# Shaping a nanobody against a PadR family transcriptional regulator

The surface this nanobody covers on its target, a bacterial PadR family transcriptional regulator, has two parts. One is mostly helical and rich in tyrosines. The other is built from strands, where leucine and valine side chains lie among charged ones.

The target sequence is: MYKELVMAKTNAAFMSGIPELVVLRLLSRSEMYGYELIRAIRLTSGESIVLAEGVVYPTLHGLEQRGLLKAKEKLVKGRLRVYYQTTAKGKKRLVELENDWHRINNGVEAILRRVVCQN

The starting nanobody is: QGQLVESGGGLVQPGGSLRLSCADAGDISRYLLLAWYRQAPGKERELVARIRRNGSIKYADFVKGRFTISRDNAKSTLYLQMNSLKPEDTAMYYCARAVPDPSLGGETDYWGQGTRVTVSA

Computed backbone of the complex, before any changes:
Amino acid sequence: MYKELVMAKTNAAFMSGIPELVVLRLLSRSEMYGYELIRAIRLTSGESIVLAEGVVYPTLHGLEQRGLLKAKEKLVKGRLRVYYQTTAKGKKRLVELENDWHRINNGVEAILRRVVCQN
Amino acid sequence: QGQLVESGGGLVQPGGSLRLSCADAGDISRYLLLAWYRQAPGKERELVARIRRNGSIKYADFVKGRFTISRDNAKSTLYLQMNSLKPEDTAMYYCARAVPDPSLGGETDYWGQGTRVTVSA
Repeated sequence: MYKELVMAKTNAAFMSGIPELVVLRLLSRSEMYGYELIRAIRLTSGESIVLAEGVVYPTLHGLEQRGLLKAKEKLVKGRLRVYYQTTAKGKKRLVELENDWHRINNGVEAILRRVVCQN
Repeated sequence: QGQLVESGGGLVQPGGSLRLSCADAGDISRYLLLAWYRQAPGKERELVARIRRNGSIKYADFVKGRFTISRDNAKSTLYLQMNSLKPEDTAMYYCARAVPDPSLGGETDYWGQGTRVTVSA
């Protein structure tokens, strides 16, 4: 069992923030359409994070509504797609989420390593 | 793919009006974008107007308030009301839908066959 999966099952608030975190990070690096993003999440995480479109597209829509992403439609090689990119406001949110991730991860690691009577 | 059917085109004089319709038999709840594009002879296909799932609407600059995009979710139909038509609006008008497609591991787009709009004196 992956450590990440165990943490996800035991921290609902943490799981609710993971799609937003990874989406904002990847779209801060380059503009992508939804399928590119789903594939990028899977590949860059080494298959450890696989998010279905049923999670990713609502995340994209919510982030755009909050002004954290901007979106534009493009007709590229005859294909109509919606591309997304993280805004300046989104980059500020990304820093907050990364800080939250580190804090929660450090806390969980401390608990998992805790020994009796050493504190 | 032949699930988008445009209608309402025709011949009209400058200053006239037309209402285009696009019936969509597909699952409209899964679209990312509904759009009208047009293509004049010898030119590239260009955006006219689009509506996103969240209701956000955008018009091309050349519309200048003359066209209105709308949708009727109950009828799964996209509309384009075109007023104050000009000869330069002469084109084939296409309805388009961009959707996620999990069976293909990606996104896909659907286009209608188009409806011709001709504006001439």

Residues are numbered sequentially along each chain, not by an antibody convention. All structures and binding outcomes here are computed predictions, not measurements.

At the start, binder L33 in CDR1 and framework residues Y37, R45 and W111 cover the greasy strand patch of target L75, L80 and V82. In CDR2, R50, R52 and K58 form salt bridges with target E73. Binder L32, P100 and E107 gather around target Y57, while binder D109 holds target R79 and L80. Each trial alters the best design so far, and only improvements are carried forward.

## Trial 1: P100V+E107T

Problem: So if we introduce P100V+E107T, does predicted binding go down?

Solution: Yes, it drops. Both original CDR3 residues rest against target Y57, and E107 also meets target Y33 and hydrogen-bonds to Y57 and the G34 backbone. The variant cannot be placed reliably. Threonine may be too short for those bonds, but this trial cannot separate the two mutations.

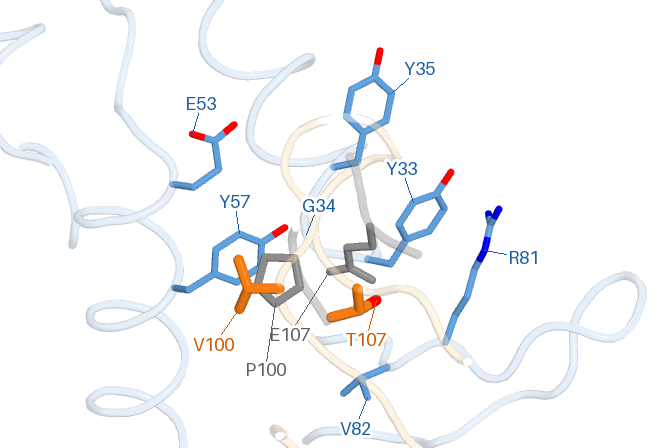
P100V+E107T near target Y33, G34 and Y57, with old side chains gray, new ones orange and target residues blue. These views use one predicted model apiece and draw its polar contacts as dashes; the text counts only contacts that most of the models share.

## Trial 2: P102Y

Problem: What is your verdict on P102Y: tighter, looser or the same binding?

Solution: About the same, by prediction. Proline at this CDR3 position leans on target E53, and tyrosine does likewise. The larger ring finds no additional partner, which may be why it brings no benefit.

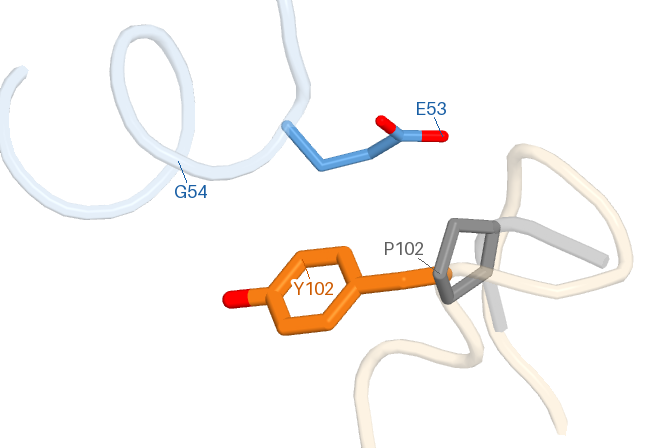
P102Y beside target E53 and G54.

## Trial 3: T108E

Problem: Does the T108E variant still hold onto the target as well as before?

Solution: Yes, it is predicted to hold about as well. This CDR3 threonine only grazes target R79. A glutamate could in principle pair with that arginine, yet it too makes just glancing contact. Nearby opposite charges do not guarantee a salt bridge.

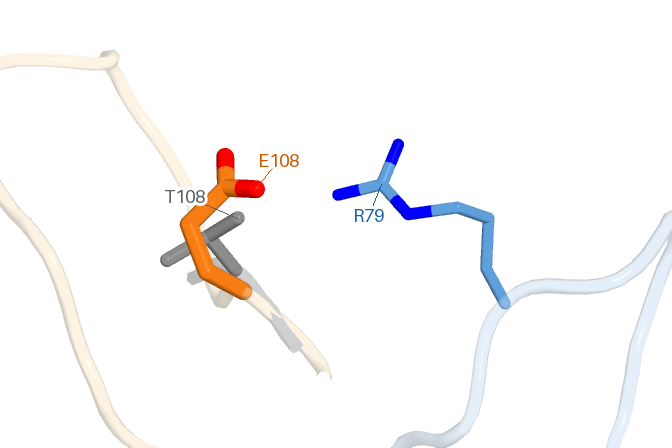
T108E beside target R79.

## Trial 4: P100M+G105Y+E107Y

Problem: Is the interaction likely to be reinforced by P100M+G105Y+E107Y?

Solution: No, the prediction is that it is undermined. Three CDR3 residues grow: P100 against target Y57, G105 at the edge of target Y35, and the hydrogen-bonding E107. No dependable binding arrangement emerges. Crowding and loss of the glutamate's bonds are both plausible causes.

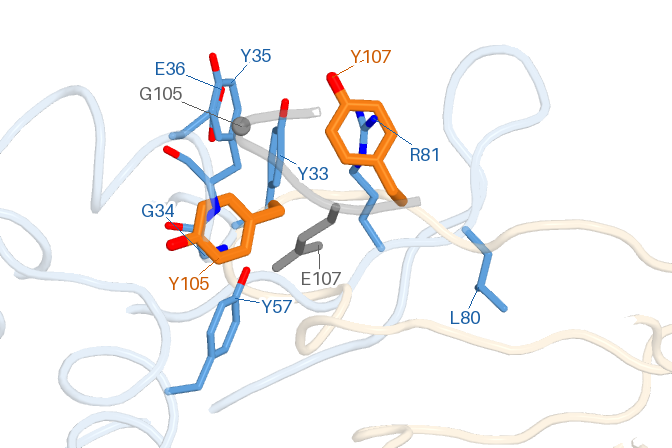
G105Y+E107Y near target Y33, Y35 and Y57, with the variant laid onto the earlier design's pose.

## Trial 5: R53L+A98L

Problem: Would R53L+A98L help or hurt the interaction?

Solution: It helps, in the prediction, and both mutations are carried forward. In CDR3, A98 scarcely reaches target L80, whereas leucine sits against L80 and R81. In CDR2, R53 brushes target H61, and its replacement has no lasting contact. Binder E107 also gains a hydrogen bond to the target Y35 backbone. Better filling at 98 is the likelier explanation, though neither mutation is tested alone.

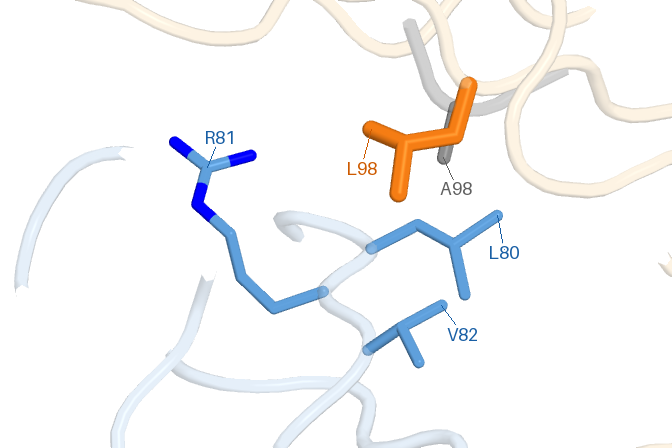
A98L beside target L80, R81 and V82.

## Trial 6: P102K+D109I

Problem: If P102K+D109I were made, would you call the result a stronger or weaker binder?

Solution: Far weaker, as computed, and without a trustworthy placement. Binder P102 now only skims target E53, but D109 lies against target R79 and L80 and hydrogen-bonds to the L80 backbone. An isoleucine side chain cannot make that bond, which may matter, as may losing proline's stiffness in the loop.

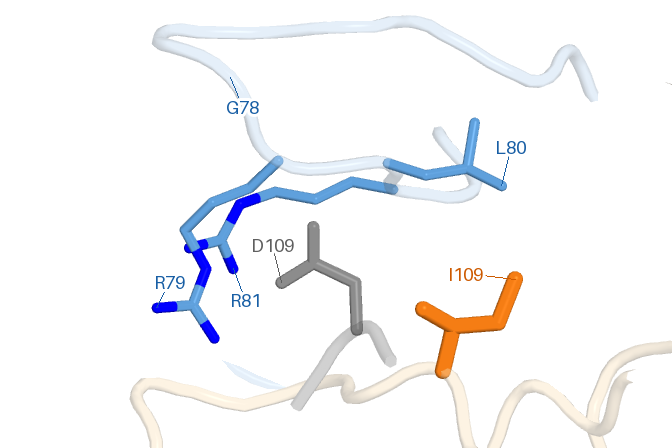
D109I near target R79, L80 and R81.

## Trial 7: G106F

Problem: If we introduce G106F, does predicted binding fall?

Solution: No, it holds roughly steady. The CDR3 glycine hardly meets target Y35 and Y57, while phenylalanine settles against target Y33. Elsewhere, binder L33 loses target E73, and binder Y37 and L98 lose target L80. Gain and losses seem to cancel, and glycine stays.

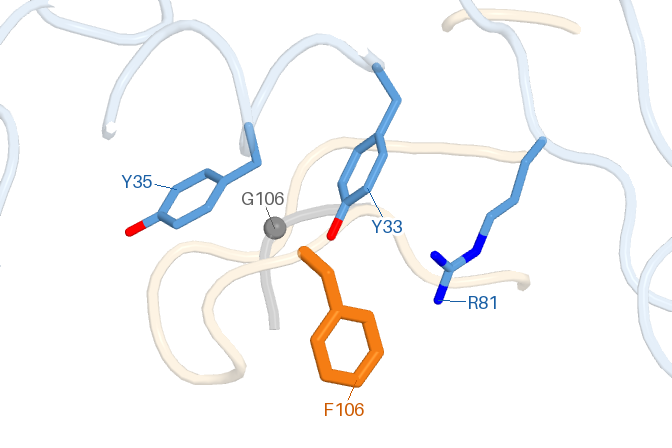
G106F among target Y33, Y35 and R81.

## Trial 8: G105I+G106W+D109H

Problem: Tighter, looser or the same: how do you judge G105I+G106W+D109H?

Solution: Looser, by prediction. Binder I105 remains marginal, and W106 finds target Y33 and R81. Binder H109 stays against target R79 and L80 but lacks aspartate's backbone hydrogen bond. The nanobody shifts, so that target L80 meets binder L47 and R50 in place of Y37 and L98. The new contacts apparently fail to repay those lost, though no single mutation can be blamed.

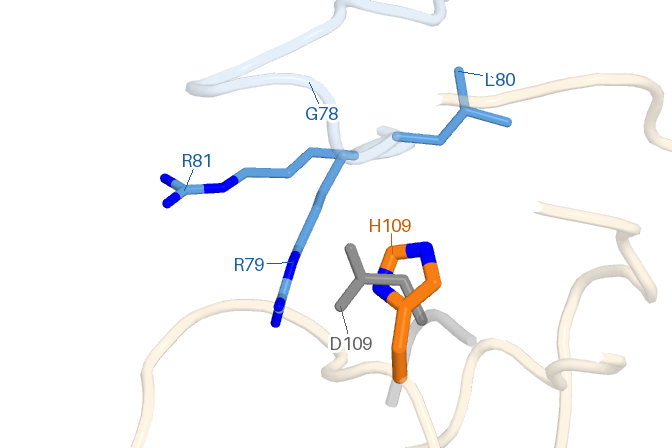
D109H near target R79, L80 and R81.

## Trial 9: L32N+R52H+E107I

Problem: Does the L32N+R52H+E107I variant hold on as well as the best design so far?

Solution: No, its predicted hold is far poorer, and its position is uncertain. All three CDRs give up something: L32's hydrophobic contact with target Y57, R52's salt bridges with target E64 and E73, and E107's hydrogen bonds. Asparagine is polar, histidine is short and mostly neutral, and isoleucine has no polar side-chain atoms, so each could contribute.

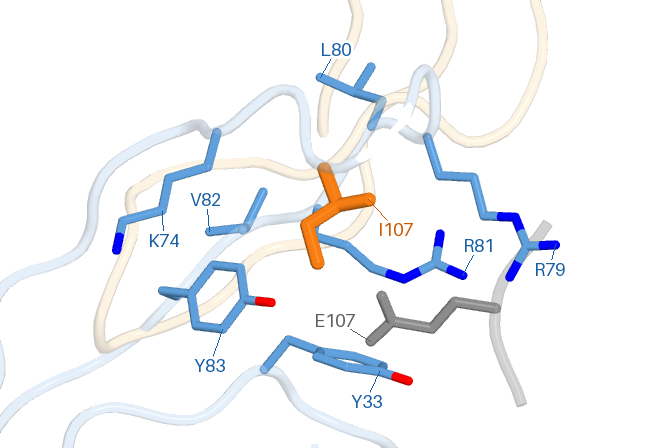
E107I with target Y33, R81 and V82, with the variant laid onto the earlier design's pose.

## Trial 10: L98W+P100L

Problem: Should we expect L98W+P100L to reinforce the interaction?

Solution: No, it is expected to undermine it. Binder L98 fits against target L80 and R81, and P100 against target Y57. Both replacements are hydrophobic but larger, and the variant has no convincing docked arrangement. One or both may exceed the available room.

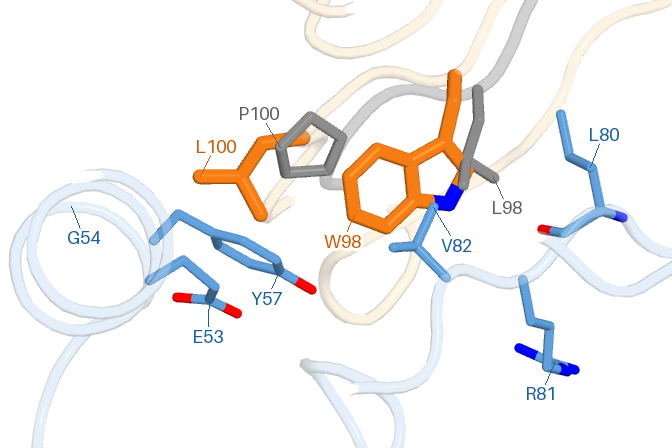
L98W+P100L near target Y57, L80 and R81.

## Trial 11: E107D

Problem: Does E107D help or hurt?

Solution: It hurts predicted binding. The binder's glutamate lies along target Y33 and hydrogen-bonds to Y57 and the backbone of G34 and Y35. These last two begin a helix, where free backbone NH groups typically welcome a carboxylate. Aspartate keeps the charge but is one carbon shorter, and no reliable complex results. Reach therefore appears to matter here.

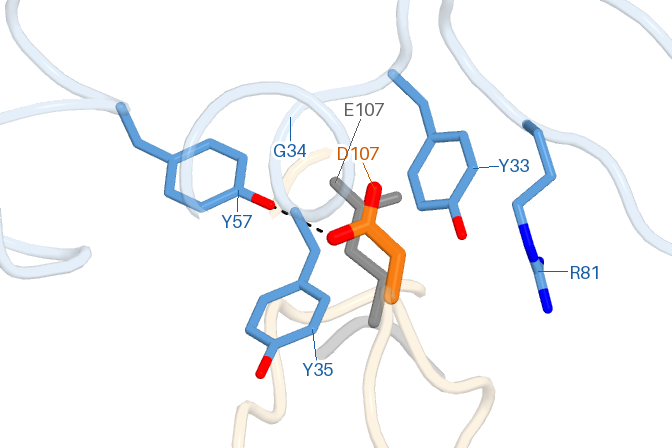
E107D near target Y33, G34, Y35 and Y57.

## Trial 12: L53S+L98Y+P102Y

Problem: Would you call the L53S+L98Y+P102Y variant a stronger or weaker binder?

Solution: Much weaker, in the prediction, with no settled placement. Binder L53 has no regular partner, and P102Y alone is neutral in trial 2. Suspicion thus falls on putting a bulky tyrosine where L98 meets target L80 and R81, although this trial does not isolate it.

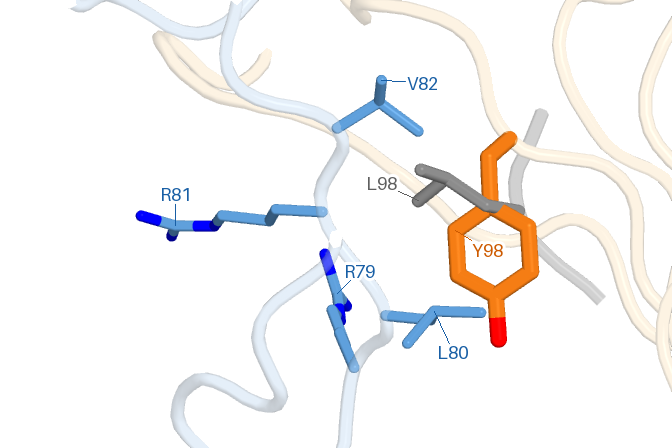
L98Y near target R79, L80, R81 and V82.

## Trial 13: P100V

Problem: So if we introduce P100V alone, does predicted binding go down?

Solution: No, it goes up, and V100 joins the best design so far. Valine rests on target Y57 just as proline does, so the contacts do not explain the gain. The result points to E107T as the trouble in trial 1, with the caution that binder positions 53 and 98 have since changed.

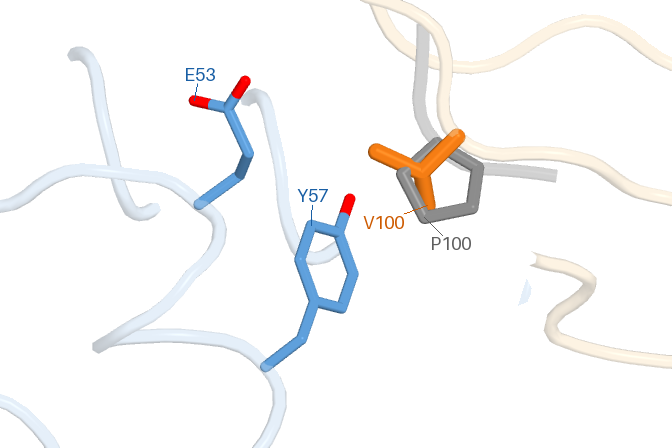
P100V beside target E53 and Y57.

## Trial 14: L53Y

Problem: What is the verdict on L53Y: tighter, looser or the same?

Solution: Tighter, as modelled, and the mutation is kept. The CDR2 leucine only brushes target H61. Tyrosine lies against that histidine and hydrogen-bonds to target E64, while binder L47 gains contact with target E73. A ring tipped with a hydroxyl seems well suited to this polar stretch of helix.

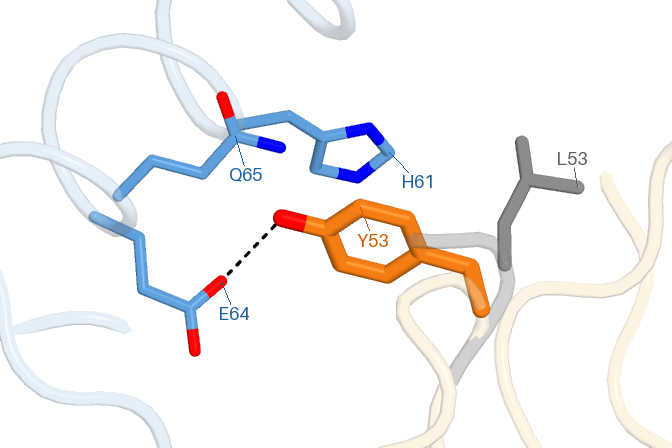
L53Y near target H61, E64 and Q65.

## Trial 15: L33A

Problem: With L33A, does the nanobody still hold on as well?

Solution: No, it is predicted to hold far less well. This CDR1 leucine spans target E73, L80 and V82, and alanine keeps none of those contacts. Target E73 also loses binder L47 and its salt bridge with K58, though it gains one with R52. Trimming the leucine probably leaves a hollow over the hydrophobic patch.

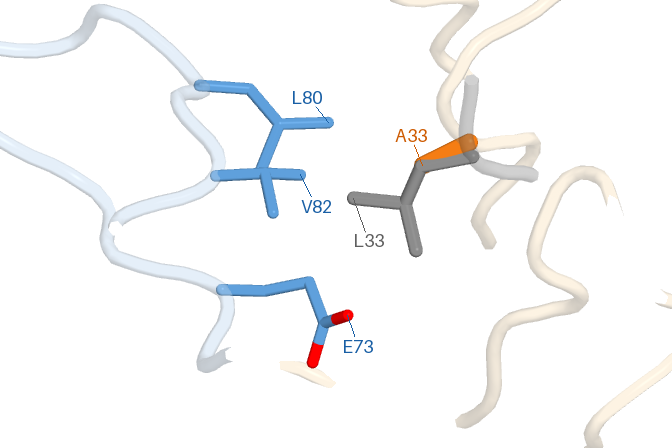
L33A facing target E73, L80 and V82.

## Trial 16: S103R+L104S+G106F

Problem: Is S103R+L104S+G106F likely to reinforce the interaction?

Solution: Yes, the prediction has it reinforced, and all three CDR3 mutations are kept. Position 103 still has no steady partner, S104 lightly touches target Y35 and I38, and F106 makes solid contact with Y35, which glycine only grazes. The binder's G105 backbone gains a hydrogen bond to target Y57, and E107 one to the target Y35 backbone. Binder Y53 loses its bond to target E64, and P102 its contact with target E53. Since G106F alone is neutral in trial 7, where it meets target Y33, any benefit from it probably depends on its neighbours.

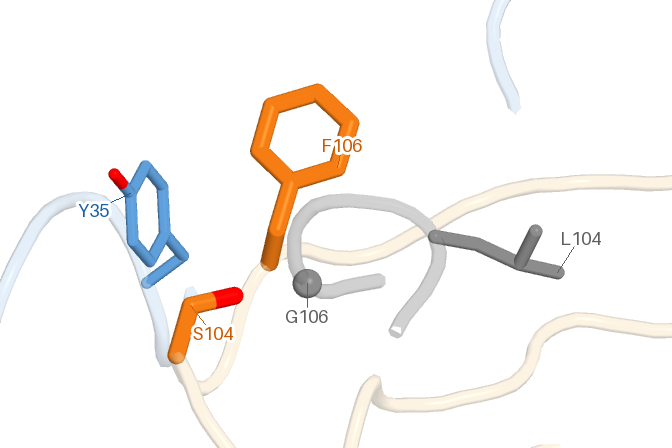
L104S+G106F beside target Y35.

## Trial 17: F106I

Problem: Would F106I help or hurt the interaction?

Solution: Neither, really, according to the prediction. Isoleucine covers target Y35 as phenylalanine does, suggesting that hydrophobic contact suffices here without an aromatic ring. The binder keeps F106.

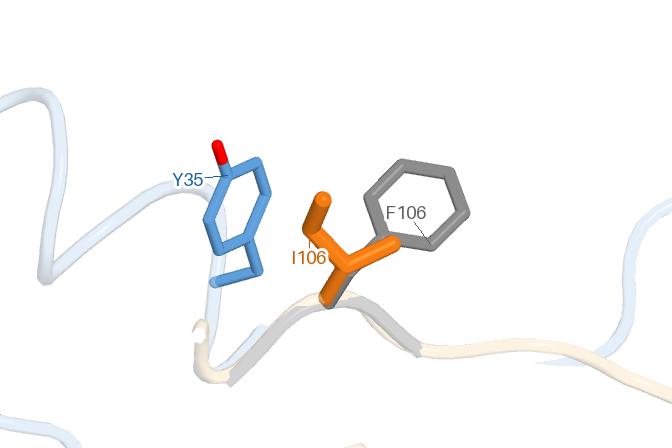
F106I beside target Y35.

## Trial 18: L98Y

Problem: If L98Y alone were made, would the binder be stronger or weaker?

Solution: Far weaker, as computed. Tyrosine keeps target L80 and R81, reaches V82 and hydrogen-bonds to its backbone, and binder Y53 gains bonds to target E64 and the H61 backbone. However, binder L32 and G105 let go of target Y57, and binder L33 loses target V82. The larger ring seems to gain its contacts at the expense of more valuable ones, which fits the setbacks with large aromatics here in trials 10 and 12.

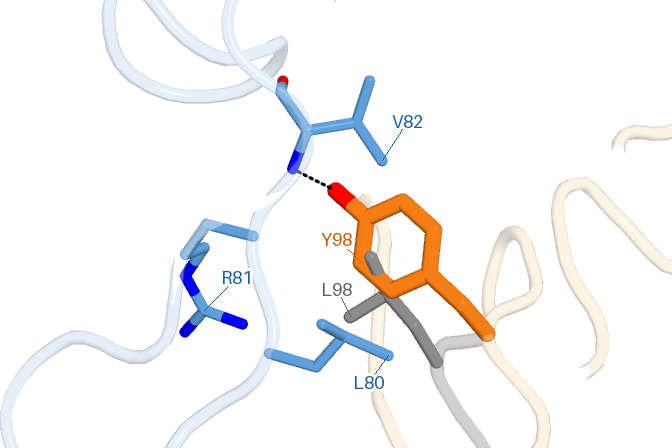
L98Y against target L80, R81 and V82.

## The resulting design

The best design overall comes from trial 16 and is predicted to bind far better than the start. It carries R53Y+A98L+P100V+S103R+L104S+G106F, and its interface is modelled with confidence.

Its sequence is: QGQLVESGGGLVQPGGSLRLSCADAGDISRYLLLAWYRQAPGKERELVARIRYNGSIKYADFVKGRFTISRDNAKSTLYLQMNSLKPEDTAMYYCARLVVDPRSGFETDYWGQGTRVTVSA

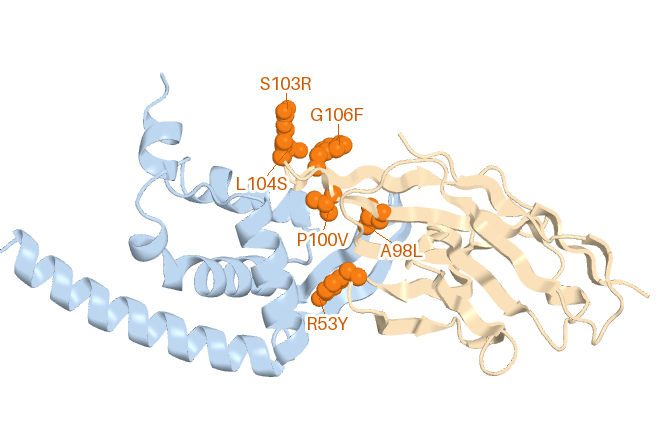
The whole final complex, with the target pale blue, the binder pale orange and side chains that differ from the start as orange spheres.

## What this target wants from a binder

Over the strands, the predictions favor medium-sized hydrophobic side chains: binder L33 on target L80 and V82, and binder L98 on target L80 and R81. Binder Y37, R45 and W111 cover target L75, and basic CDR2 residues pair with target E64 and E73, though these are not tested individually. Aspartate at binder 109 supplies a bond to the target's backbone, and both combinations that replace it fare worse.

On the helical side, they favor glutamate at binder 107, long enough to reach the backbone of target G34 and Y35. They also favor binder V100 beside L32 on target Y57, and binder Y53 against target H61. In the final loop, either phenylalanine or isoleucine at 106 serves to cover target Y35.

The predictions discourage trimming binder L33 to alanine, shortening E107 or placing a large aromatic at 98. An added contact appears worthwhile only when the central ones survive it.